# Substitutions in a minibinder against a sigma factor domain protein

How can a small helical protein cover a nonpolar patch while accommodating the charged groups around it? That was the problem posed by the target, an RNA polymerase sigma factor 70 region 4 type 2 domain-containing protein from Streptomycetaceae. Its site was mostly helical, with leucine, alanine and aromatic side chains lying near arginines, an aspartate and a short loop. Burying nonpolar surface generally favors association, whereas stripping water from a polar group costs energy unless a new partner replaces it.

Target sequence: MPATTPPPARTSPHRPQRTGAAFLDPDFGLRALHDLNHDRYLRYAALLLPAAEAYQAIKAAYDELAERWPRVLAARSPAACAWQTVRRRVCALAGPHPLGSVSHLSETQQDVLVLHLVLDLPKAEVAALTGTDPATVHAHLRSLGSAAGHLA

Starting sequence of the 65-residue minibinder: DEEIAERLAEAEEERRELRRARDEVIRRMRDSGRASDDDRVELDRLTFRLRLAERYIERLRRLMA

Predicted starting complex, target first:
């Protein structure tokens, strides 16, 4: 019963990463990411940039993600990695302090505020989009409401 | 059409494999009584891939309709 059984851990050159790894291929992975997040990425970018620049930033983010796709999938949080790439490209075009009045908040707090309070995304979608733990999203919203003296 | 159907079958198999892997990680975390950092990282990676697979499958099904 030598190598005919369960430890076929050896990789086969003709099918190295197709089984269980189709999304390592950027053609499939990036298309799925577009289907999953495109509307939300574009709405975020359009809040901070004119339409042409918003499209430019998102395209550049996808180009960068394509170049690093295996690293994105291997990141500790692939969702956070993808989100941070989009965020960086948008903010690079928007300039310093694109959200002036709230620029003193941490990046995560700014993201939660913009996505949930301005763009009206549900908390679970904010967590999934940004790769932020849902409890952290909830805590940030409670903190922001408390700081504003907002009581239900 | 036949190319889309082949891609759909592959994507559905990938989703099943990802679900099994995710469920195994969840089971391992429950059996140990705590979530190790490695398990949490693996779960995040599998969850991301699973969400991509589900969206891709939805797209392929619409293209076949």
């Amino acid at each position: 019963m030598p190598a005919t059984t369960p430890p076929p851990a050896r990789t086969s050159p003709h099918r190295p990463q197709r089984t269980g790894a189709a999304f390592l291929d950027p053609d499939f992975g990036l298309r799925a990411l577009h289907d999953l997040n495109h509307d939300r990425y574009l709405r975020y970018a359009a809040l901070l940039l004119p339409a042409a620049e918003a499209y430019q930033a998102i395209k550049a983010a996808y180009d960068e993600l394509a170049e690093r796709w295996p690293r994105v999938l291997a990141a500790r949080s692939p969702a956070a990695c993808a989100w941070q790439t989009v965020r960086r490209r948008v903010c690079a075009l928007a300039g310093p302090h694109p959200l002036g009045s709230v620029s003193h908040l941490s990046e995560t707090q700014q993201d939660v505020l913009v996505l949930h309070l301005v763009l009206d995304l549900p908390k679970a979608e904010v967590a999934a989009l940004t790769g932020t733990d849902p409890a952290t999203v909830h805590a940030h919203l409670r903190s922001l409401g408390s700081a504003a003296g907002h009581l239900a | 059409d036949e190319e889309i159907a082949e891609r759909l079958a592959e994507a559905e198999e990938e989703r099943r494999e990802l679900r099994r892997a995710r469920d195994e990680v969840i089971r391992r975390m429950r059996d140990s009584g705590r979530a190790s950092d490695d398990d949490r990282v693996e779960l995040d990676r599998l969850t991301f891939r699973l969400r991509l697979a589900e969206r891709y499958i939805e797209r392929l099904r619409r293209l076949m309709a």

Binding was never measured, and all structures and outcomes described here were computed predictions.

In the starting model, most contacts came from the binder's second helix, with a few from the first. Each mutant was made from the baseline, meaning the best design up to that point, and compared with it. All substitutions were in the binder.

## Phenylalanine 48 to methionine

The binder bearing phenylalanine 48 to methionine was predicted to underperform the baseline by a wide margin. From the second helix, Phe48 had nestled among the target's Leu33, Trp69, Leu73, Pro78 and Ala79. The mutant could not be placed reliably on the target. Methionine is also nonpolar, but its slim, flexible chain probably filled this pocket less well than a broad, rigid ring. Phe48 was kept.

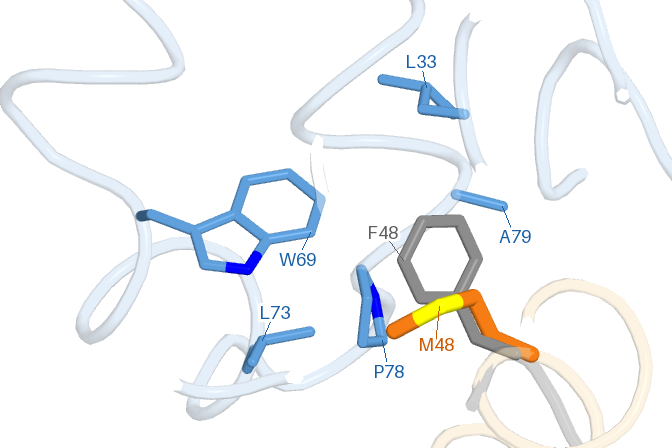
Phenylalanine 48 to methionine, overlaid on the baseline pose, with the old side chain in gray, the new one in orange and target residues Leu33, Trp69, Leu73, Pro78 and Ala79 in blue. Throughout, dashed lines are the polar contacts of just the one model drawn; the text follows the consensus of the predictions, so the two can differ.

## Arginine 51 to alanine

Arginine 51 to alanine was a probable impairment to binding, as modelled. Arg51, in the second helix, had rested against the target's Leu36, and alanine still touched that residue, so the contacts alone did not explain the decline. Arginine's long hydrocarbon stem may have covered the leucine more fully than a methyl group could. The baseline was unchanged.

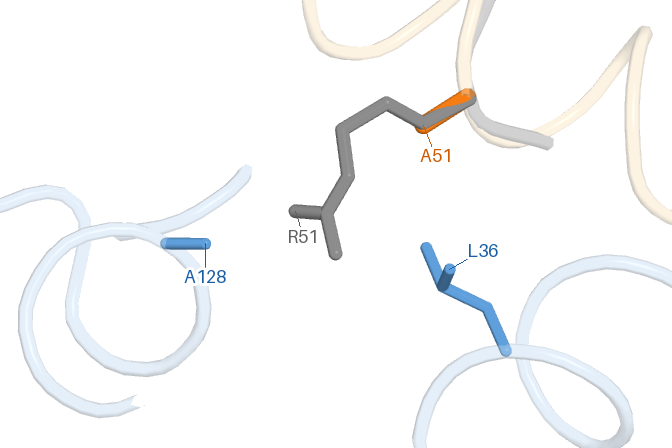
Arginine 51 to alanine, with target residues Leu36 and Ala128.

## Glutamate 10 to histidine and arginine 45 to isoleucine

Applied to the baseline, glutamate 10 to histidine and arginine 45 to isoleucine strongly disfavored predicted binding. Glu10, in the first helix, had formed a salt bridge with the target's Arg18. Arg45, in the second, had donated hydrogen bonds to the backbone of target Ala74 and Ala75 while lying against Ala74 and Pro78.

No dependable complex emerged, and the pair was dropped. An isoleucine side chain cannot donate hydrogen bonds, which offered a plausible cause, although the two effects were not separated.

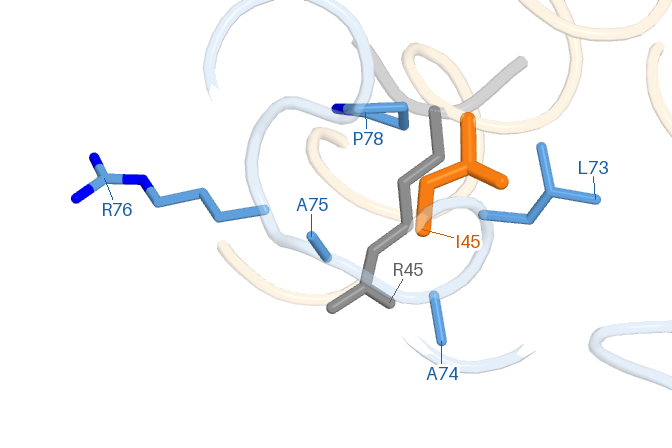
Arginine 45 to isoleucine, with target residues Leu73, Ala74, Ala75, Arg76 and Pro78.

## Glutamate 10 to aspartate and arginine 55 to valine

The binder was changed by glutamate 10 to aspartate and arginine 55 to valine, and what followed was an enhancement of predicted binding. The shorter Asp10 lost the salt bridge to target Arg18 and found no lasting partner on the target. In the second helix, Val55 kept the arginine's contacts with target Asp35 and Leu36 and added Ala32.

A compact nonpolar side chain may have suited this alanine and leucine surface, but neither substitution was tested alone. Both entered the baseline.

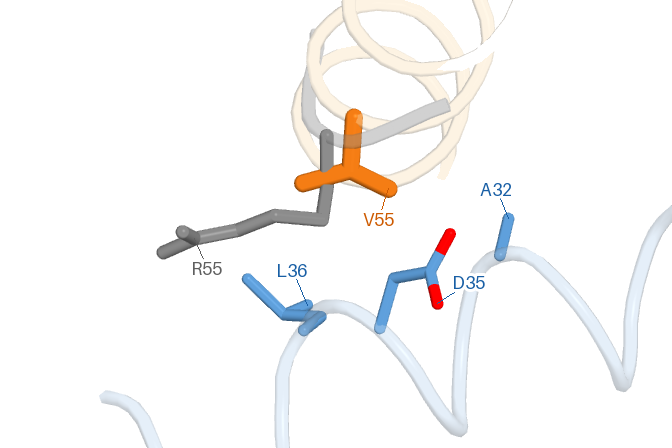
Arginine 55 to valine, with target residues Ala32, Asp35 and Leu36.

## Arginine 45 to glutamate and leucine 52 to tryptophan

For arginine 45 to glutamate with leucine 52 to tryptophan, the computed verdict was strongly destabilizing for binding. Leu52, one helical turn beyond Phe48, had fitted among the target's Phe23, Ala32, Leu33 and Trp69. The mutant had no convincing bound arrangement and was set aside. Tryptophan may have been too bulky for that space, and glutamate could not replace Arg45 as a hydrogen bond donor to the target backbone.

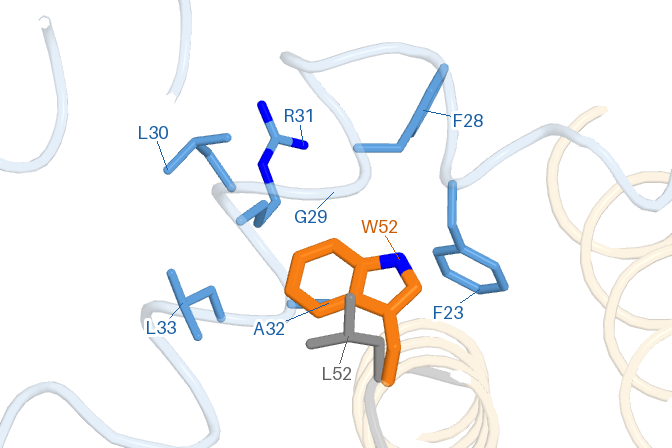
Leucine 52 to tryptophan, overlaid on the baseline pose, with target residues including Phe23, Phe28, Ala32 and Leu33.

## Phenylalanine 48 to tryptophan

With phenylalanine 48 to tryptophan introduced, the predicted affinity fell sharply. Trp48 still met the target's Trp69, Leu73, Pro78 and Ala79, but lost Leu33. Elsewhere, binder Glu14 gained contact with target Ala22, including a hydrogen bond to its backbone, which did not make up the difference. The larger ring apparently sat differently in the pocket, suggesting that shape mattered more than sheer nonpolar area. Phe48 stayed.

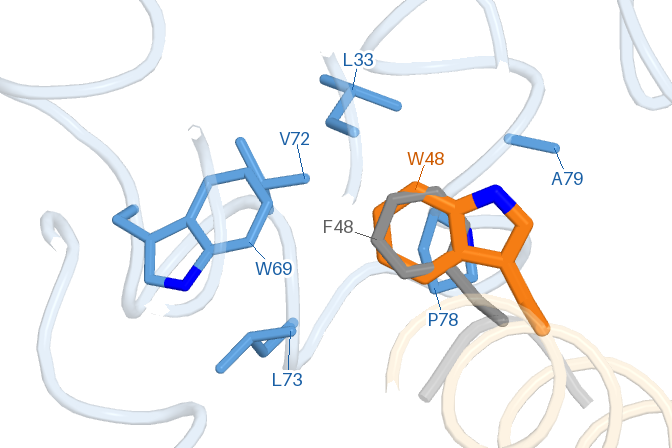
Phenylalanine 48 to tryptophan, with target residues Leu33, Trp69, Val72, Leu73, Pro78 and Ala79.

## Aspartate 37 to threonine and leucine 52 to proline

The mutant bearing aspartate 37 to threonine and leucine 52 to proline greatly underperformed the baseline in the prediction. Asp37, near the start of the second helix, had formed a salt bridge with Arg76 in the target's loop, and threonine removed the necessary charge. Proline lacks a backbone amide hydrogen and probably disturbed the helix where Leu52 had met the nonpolar patch. The mutant's placement was uncertain, and neither substitution was kept.

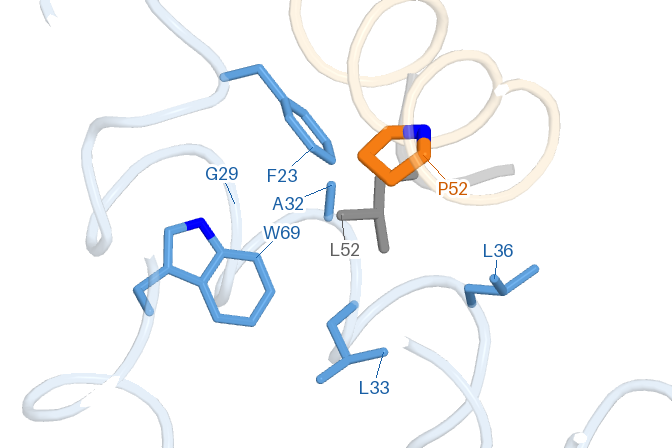
Leucine 52 to proline, with target residues including Phe23, Ala32, Leu33 and Trp69.

## Aspartate 37 to tyrosine and phenylalanine 48 to alanine

Aspartate 37 to tyrosine with phenylalanine 48 to alanine amounted to a large predicted impairment. No trustworthy binding mode was found. Alanine would have left most of the pocket around target Trp69 and Leu73 unfilled, while neutral tyrosine could not form the salt bridge to target Arg76. Either loss might have sufficed, and the baseline stood.

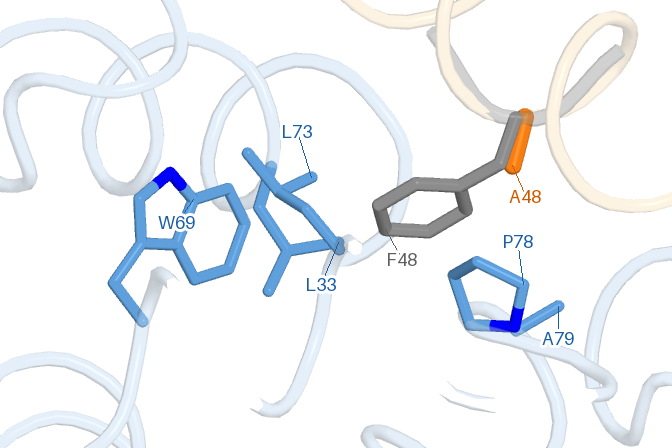
Phenylalanine 48 to alanine, overlaid on the baseline pose, with target residues Leu33, Trp69, Leu73, Pro78 and Ala79.

## Arginine 45 to lysine and phenylalanine 48 to tyrosine

Applied together, arginine 45 to lysine and phenylalanine 48 to tyrosine were predicted to disfavor binding heavily. Both are conservative exchanges, yet the complex was no longer well defined. Lysine keeps the charge but lacks arginine's flat guanidinium group, which can span neighboring backbone carbonyls such as those of target Ala74 and Ala75. Tyrosine may have brought an unpaired hydroxyl into the nonpolar pocket. The pair was discarded with their separate costs unknown.

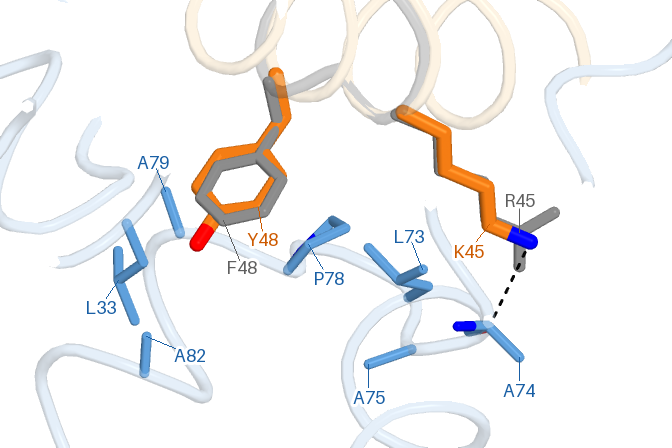
Phenylalanine 48 to tyrosine and arginine 45 to lysine, with target residues including Leu33, Leu73, Ala74, Ala75 and Pro78.

## Arginine 49 to leucine and valine 55 to tryptophan

When the binder was changed by arginine 49 to leucine and valine 55 to tryptophan, severe impairment of modelled binding followed. Arg49, in the second helix, had only grazed the target's Leu73, whereas Val55 had sat against target Ala32, Asp35 and Leu36. The new contacts could not be assigned with confidence. Tryptophan may have crowded the target helix, though a cost from leucine could not be excluded. Neither was carried forward.

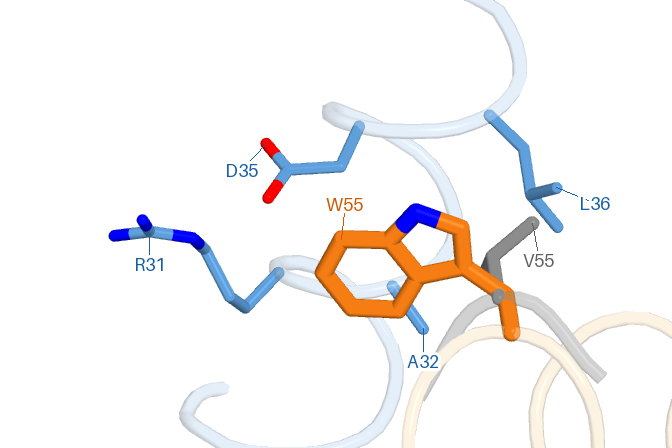
Valine 55 to tryptophan, with target residues Arg31, Ala32, Asp35 and Leu36.

## Valine 55 to tyrosine

The verdict on valine 55 to tyrosine was a large predicted destabilization of binding. This substitution alone left the binder without a reliable position on the target. The surface formed by target Ala32, Asp35 and Leu36 had accommodated flexible arginine and compact valine, so a rigid, bulky ring was probably hard to fit there. Val55 remained.

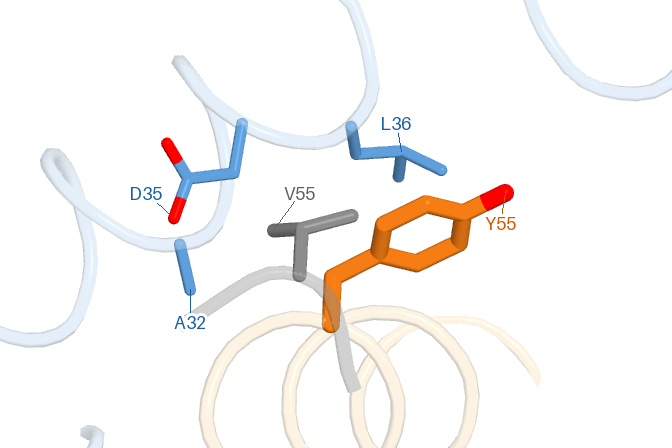
Valine 55 to tyrosine, with target residues Ala32, Asp35 and Leu36.

## Aspartate 37 to glutamine

With aspartate 37 to glutamine introduced, the computed affinity dropped steeply. The salt bridge to target Arg76 disappeared, and Gln37 made no persistent contact in its place. Glutamine is polar, but it is longer than aspartate and uncharged. Because this substitution came alone, it gave the clearest evidence that pairing with the loop's positive charge mattered. Asp37 was retained.

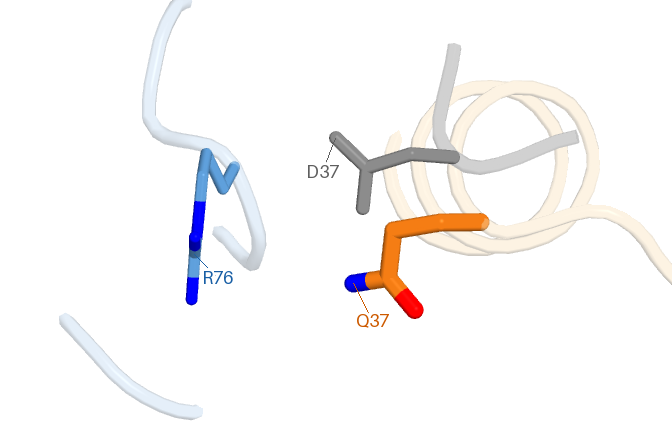
Aspartate 37 to glutamine, with target residue Arg76.

## Aspartate 44 to tyrosine and arginine 49 to threonine

The binder carrying aspartate 44 to tyrosine and arginine 49 to threonine was predicted to perform far below the baseline. Asp44, in the second helix, had only brushed the target's Arg76, Ser77 and Pro78, and Arg49 had made similarly light contact with target Leu73. Even so, the mutant yielded no credible complex and was dropped. Tyrosine may have lacked room beside the loop, or the beta-branched threonine may have weakened the helix.

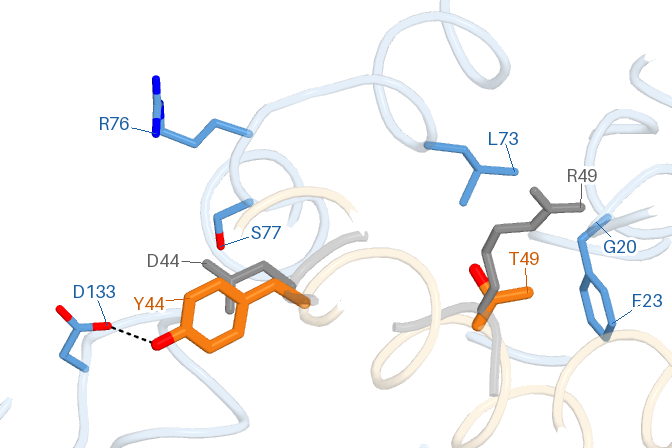
Aspartate 44 to tyrosine and arginine 49 to threonine, with target residues including Phe23, Leu73, Arg76 and Ser77.

## Valine 55 to phenylalanine

Valine 55 to phenylalanine was a probable impairment, and a large one in the model. Valine's contacts with target Ala32, Asp35 and Leu36 gave way to an ill-defined interface. Since phenylalanine lacks tyrosine's hydroxyl, the result pointed to the ring itself as the difficulty shared by the aromatic residues tried here. The baseline kept its valine.

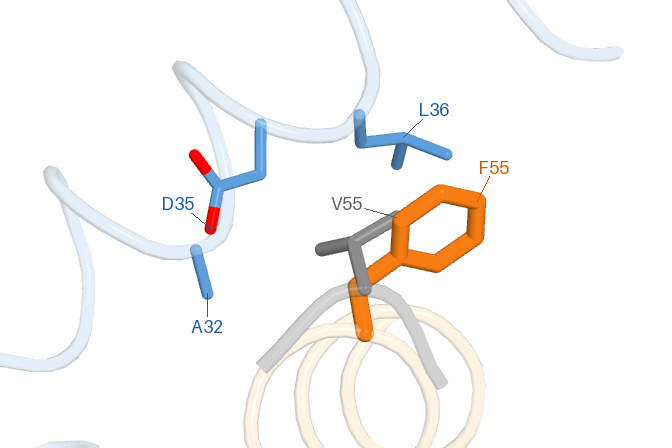
Valine 55 to phenylalanine, with target residues Ala32, Asp35 and Leu36.

## Phenylalanine 48 to leucine and arginine 49 to tryptophan

Made in the baseline, phenylalanine 48 to leucine and arginine 49 to tryptophan greatly disfavored computed binding. The mutant did not settle into a clear orientation and was not kept. Like methionine, leucine probably could not reproduce the phenyl ring's fit between target Leu33 and Pro78, although the neighboring Trp49 may also have contributed.

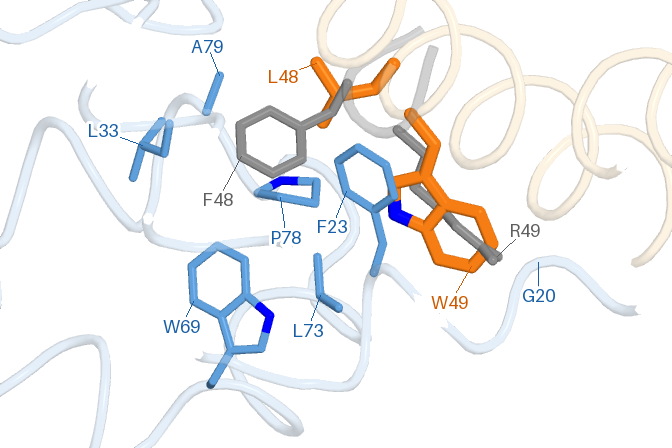
Phenylalanine 48 to leucine and arginine 49 to tryptophan, with target residues including Phe23, Leu33, Trp69, Leu73 and Pro78.

## Leucine 52 to glutamate and alanine 53 to tyrosine

The binder was altered by leucine 52 to glutamate and alanine 53 to tyrosine, and the predicted consequence was a major loss of binding. No reliable interface remained. Glutamate would have put a charge among the nonpolar target residues that had surrounded Leu52. The adjacent Ala53 had lain against target Phe23, where a tyrosine may not have fitted. Both substitutions were discarded.

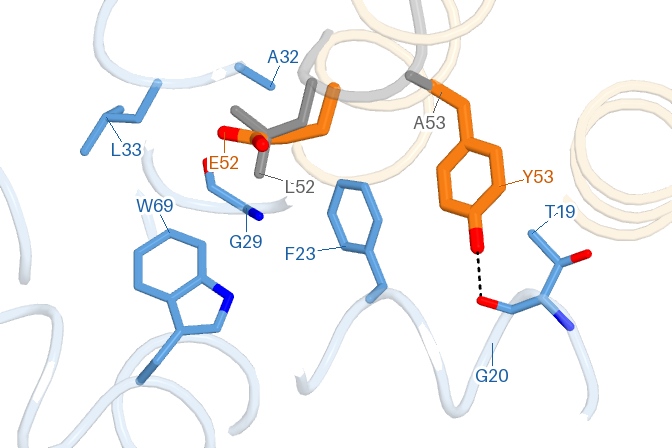
Leucine 52 to glutamate and alanine 53 to tyrosine, with target residues including Phe23, Ala32, Leu33 and Trp69.

## Serine 32 to alanine and arginine 49 to tyrosine

For serine 32 to alanine with arginine 49 to tyrosine, the computed verdict was stabilizing for binding. Where Arg49 had scarcely reached target Leu73, Tyr49 lay against target Thr19, Gly20 and Leu73 and formed a hydrogen bond to the Leu73 backbone. Binder Glu14 also gained contact with target Ala22, while binder Phe48 lost contact with target Trp69.

Tyrosine's combination of a ring and a hydroxyl plausibly suited this spot. Binder position 32, in the first helix, had no lasting target contact before or after, but alanine favors helices and could have helped indirectly. Both substitutions joined the baseline.

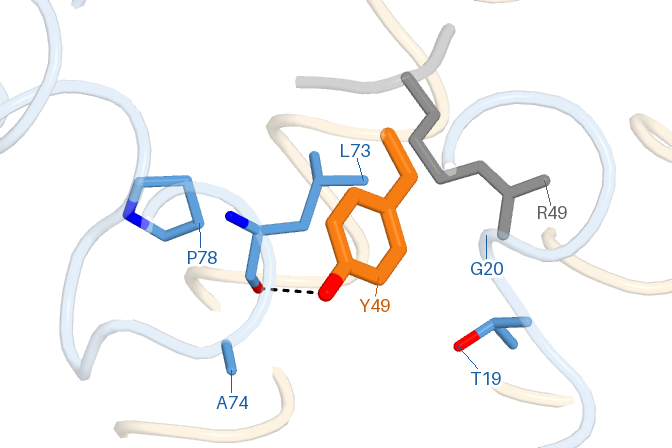
Arginine 49 to tyrosine, with target residues Thr19, Gly20, Leu73, Ala74 and Pro78.

## Aspartate 44 to serine

With aspartate 44 to serine introduced, the predicted affinity rose. Asp44 had made only glancing contact with target Arg76, whereas Ser44 formed a hydrogen bond to target Ser77. Binder Phe48 regained its contact with target Trp69, and binder Tyr56 its contact with target Phe23. A small hydroxyl is cheaper to remove from water than a carboxylate, and it may have let the helix seat better beside the loop. This mutant became the baseline.

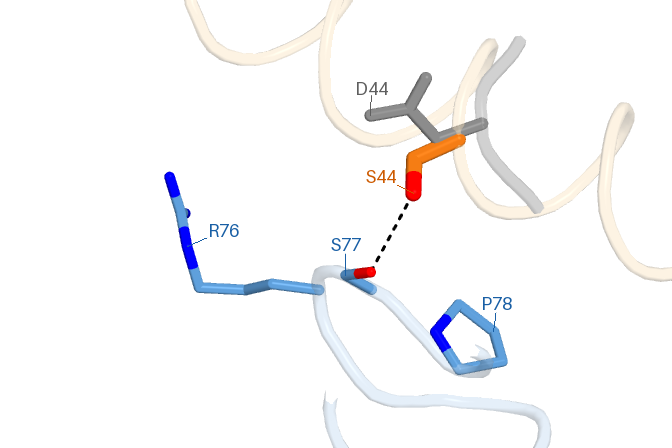
Aspartate 44 to serine, with target residues Arg76, Ser77 and Pro78.

## The resulting design

The best design overall combined glutamate 10 to aspartate, serine 32 to alanine, aspartate 44 to serine, arginine 49 to tyrosine and arginine 55 to valine. It was predicted to bind far better than the starting design, and its interface was modelled with confidence.

Final sequence: DEEIAERLADAEEERRELRRARDEVIRRMRDAGRASDDDRVELSRLTFYLRLAEVYIERLRRLMA

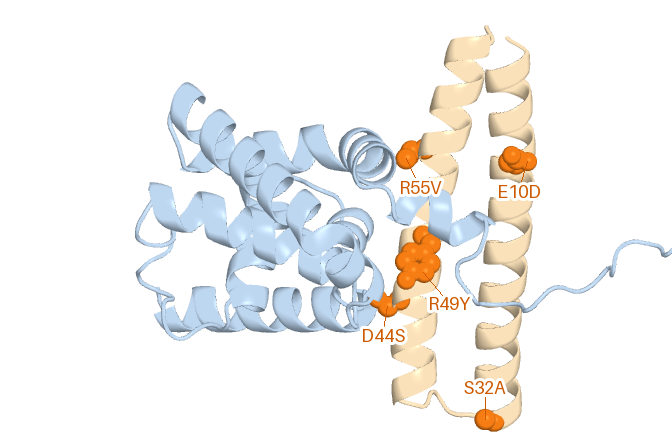
The whole final complex, with the target in pale blue, the binder in pale orange and the side chains that differ from the start as orange spheres.

## What the predictions favored for this target

The binder's second helix carried the interface, with the first contributing only Leu18 against target Thr19. At the center, the predictions favored phenylalanine at 48, in the pocket lined by target Leu33, Trp69, Leu73, Pro78 and Ala79. Leu52 and Ala53 extended this nonpolar face, though their replacements were tested only in pairs, and the unvaried Tyr56 covered target Phe23 and Phe28. Compact valine was favored at 55, and arginine over alanine at 51.

Around that center, the favored polar side chains had specific partners: a carboxylate at 37 for target Arg76, a small hydroxyl at 44 for target Ser77 and, on evidence from paired substitutions, arginine at 45 and tyrosine at 49 for the target backbone from Leu73 to Ala75. Binder Arg59, never varied, kept its salt bridge to target Asp35, while the bridge from binder position 10 appeared dispensable.

The predictions argued against replacing Phe48, even with similar residues, against aromatic rings at 55 and against removing the charge at 37. Less directly, they also disfavored proline, a charge or extra bulk at 52, and large rings at 44 and 53.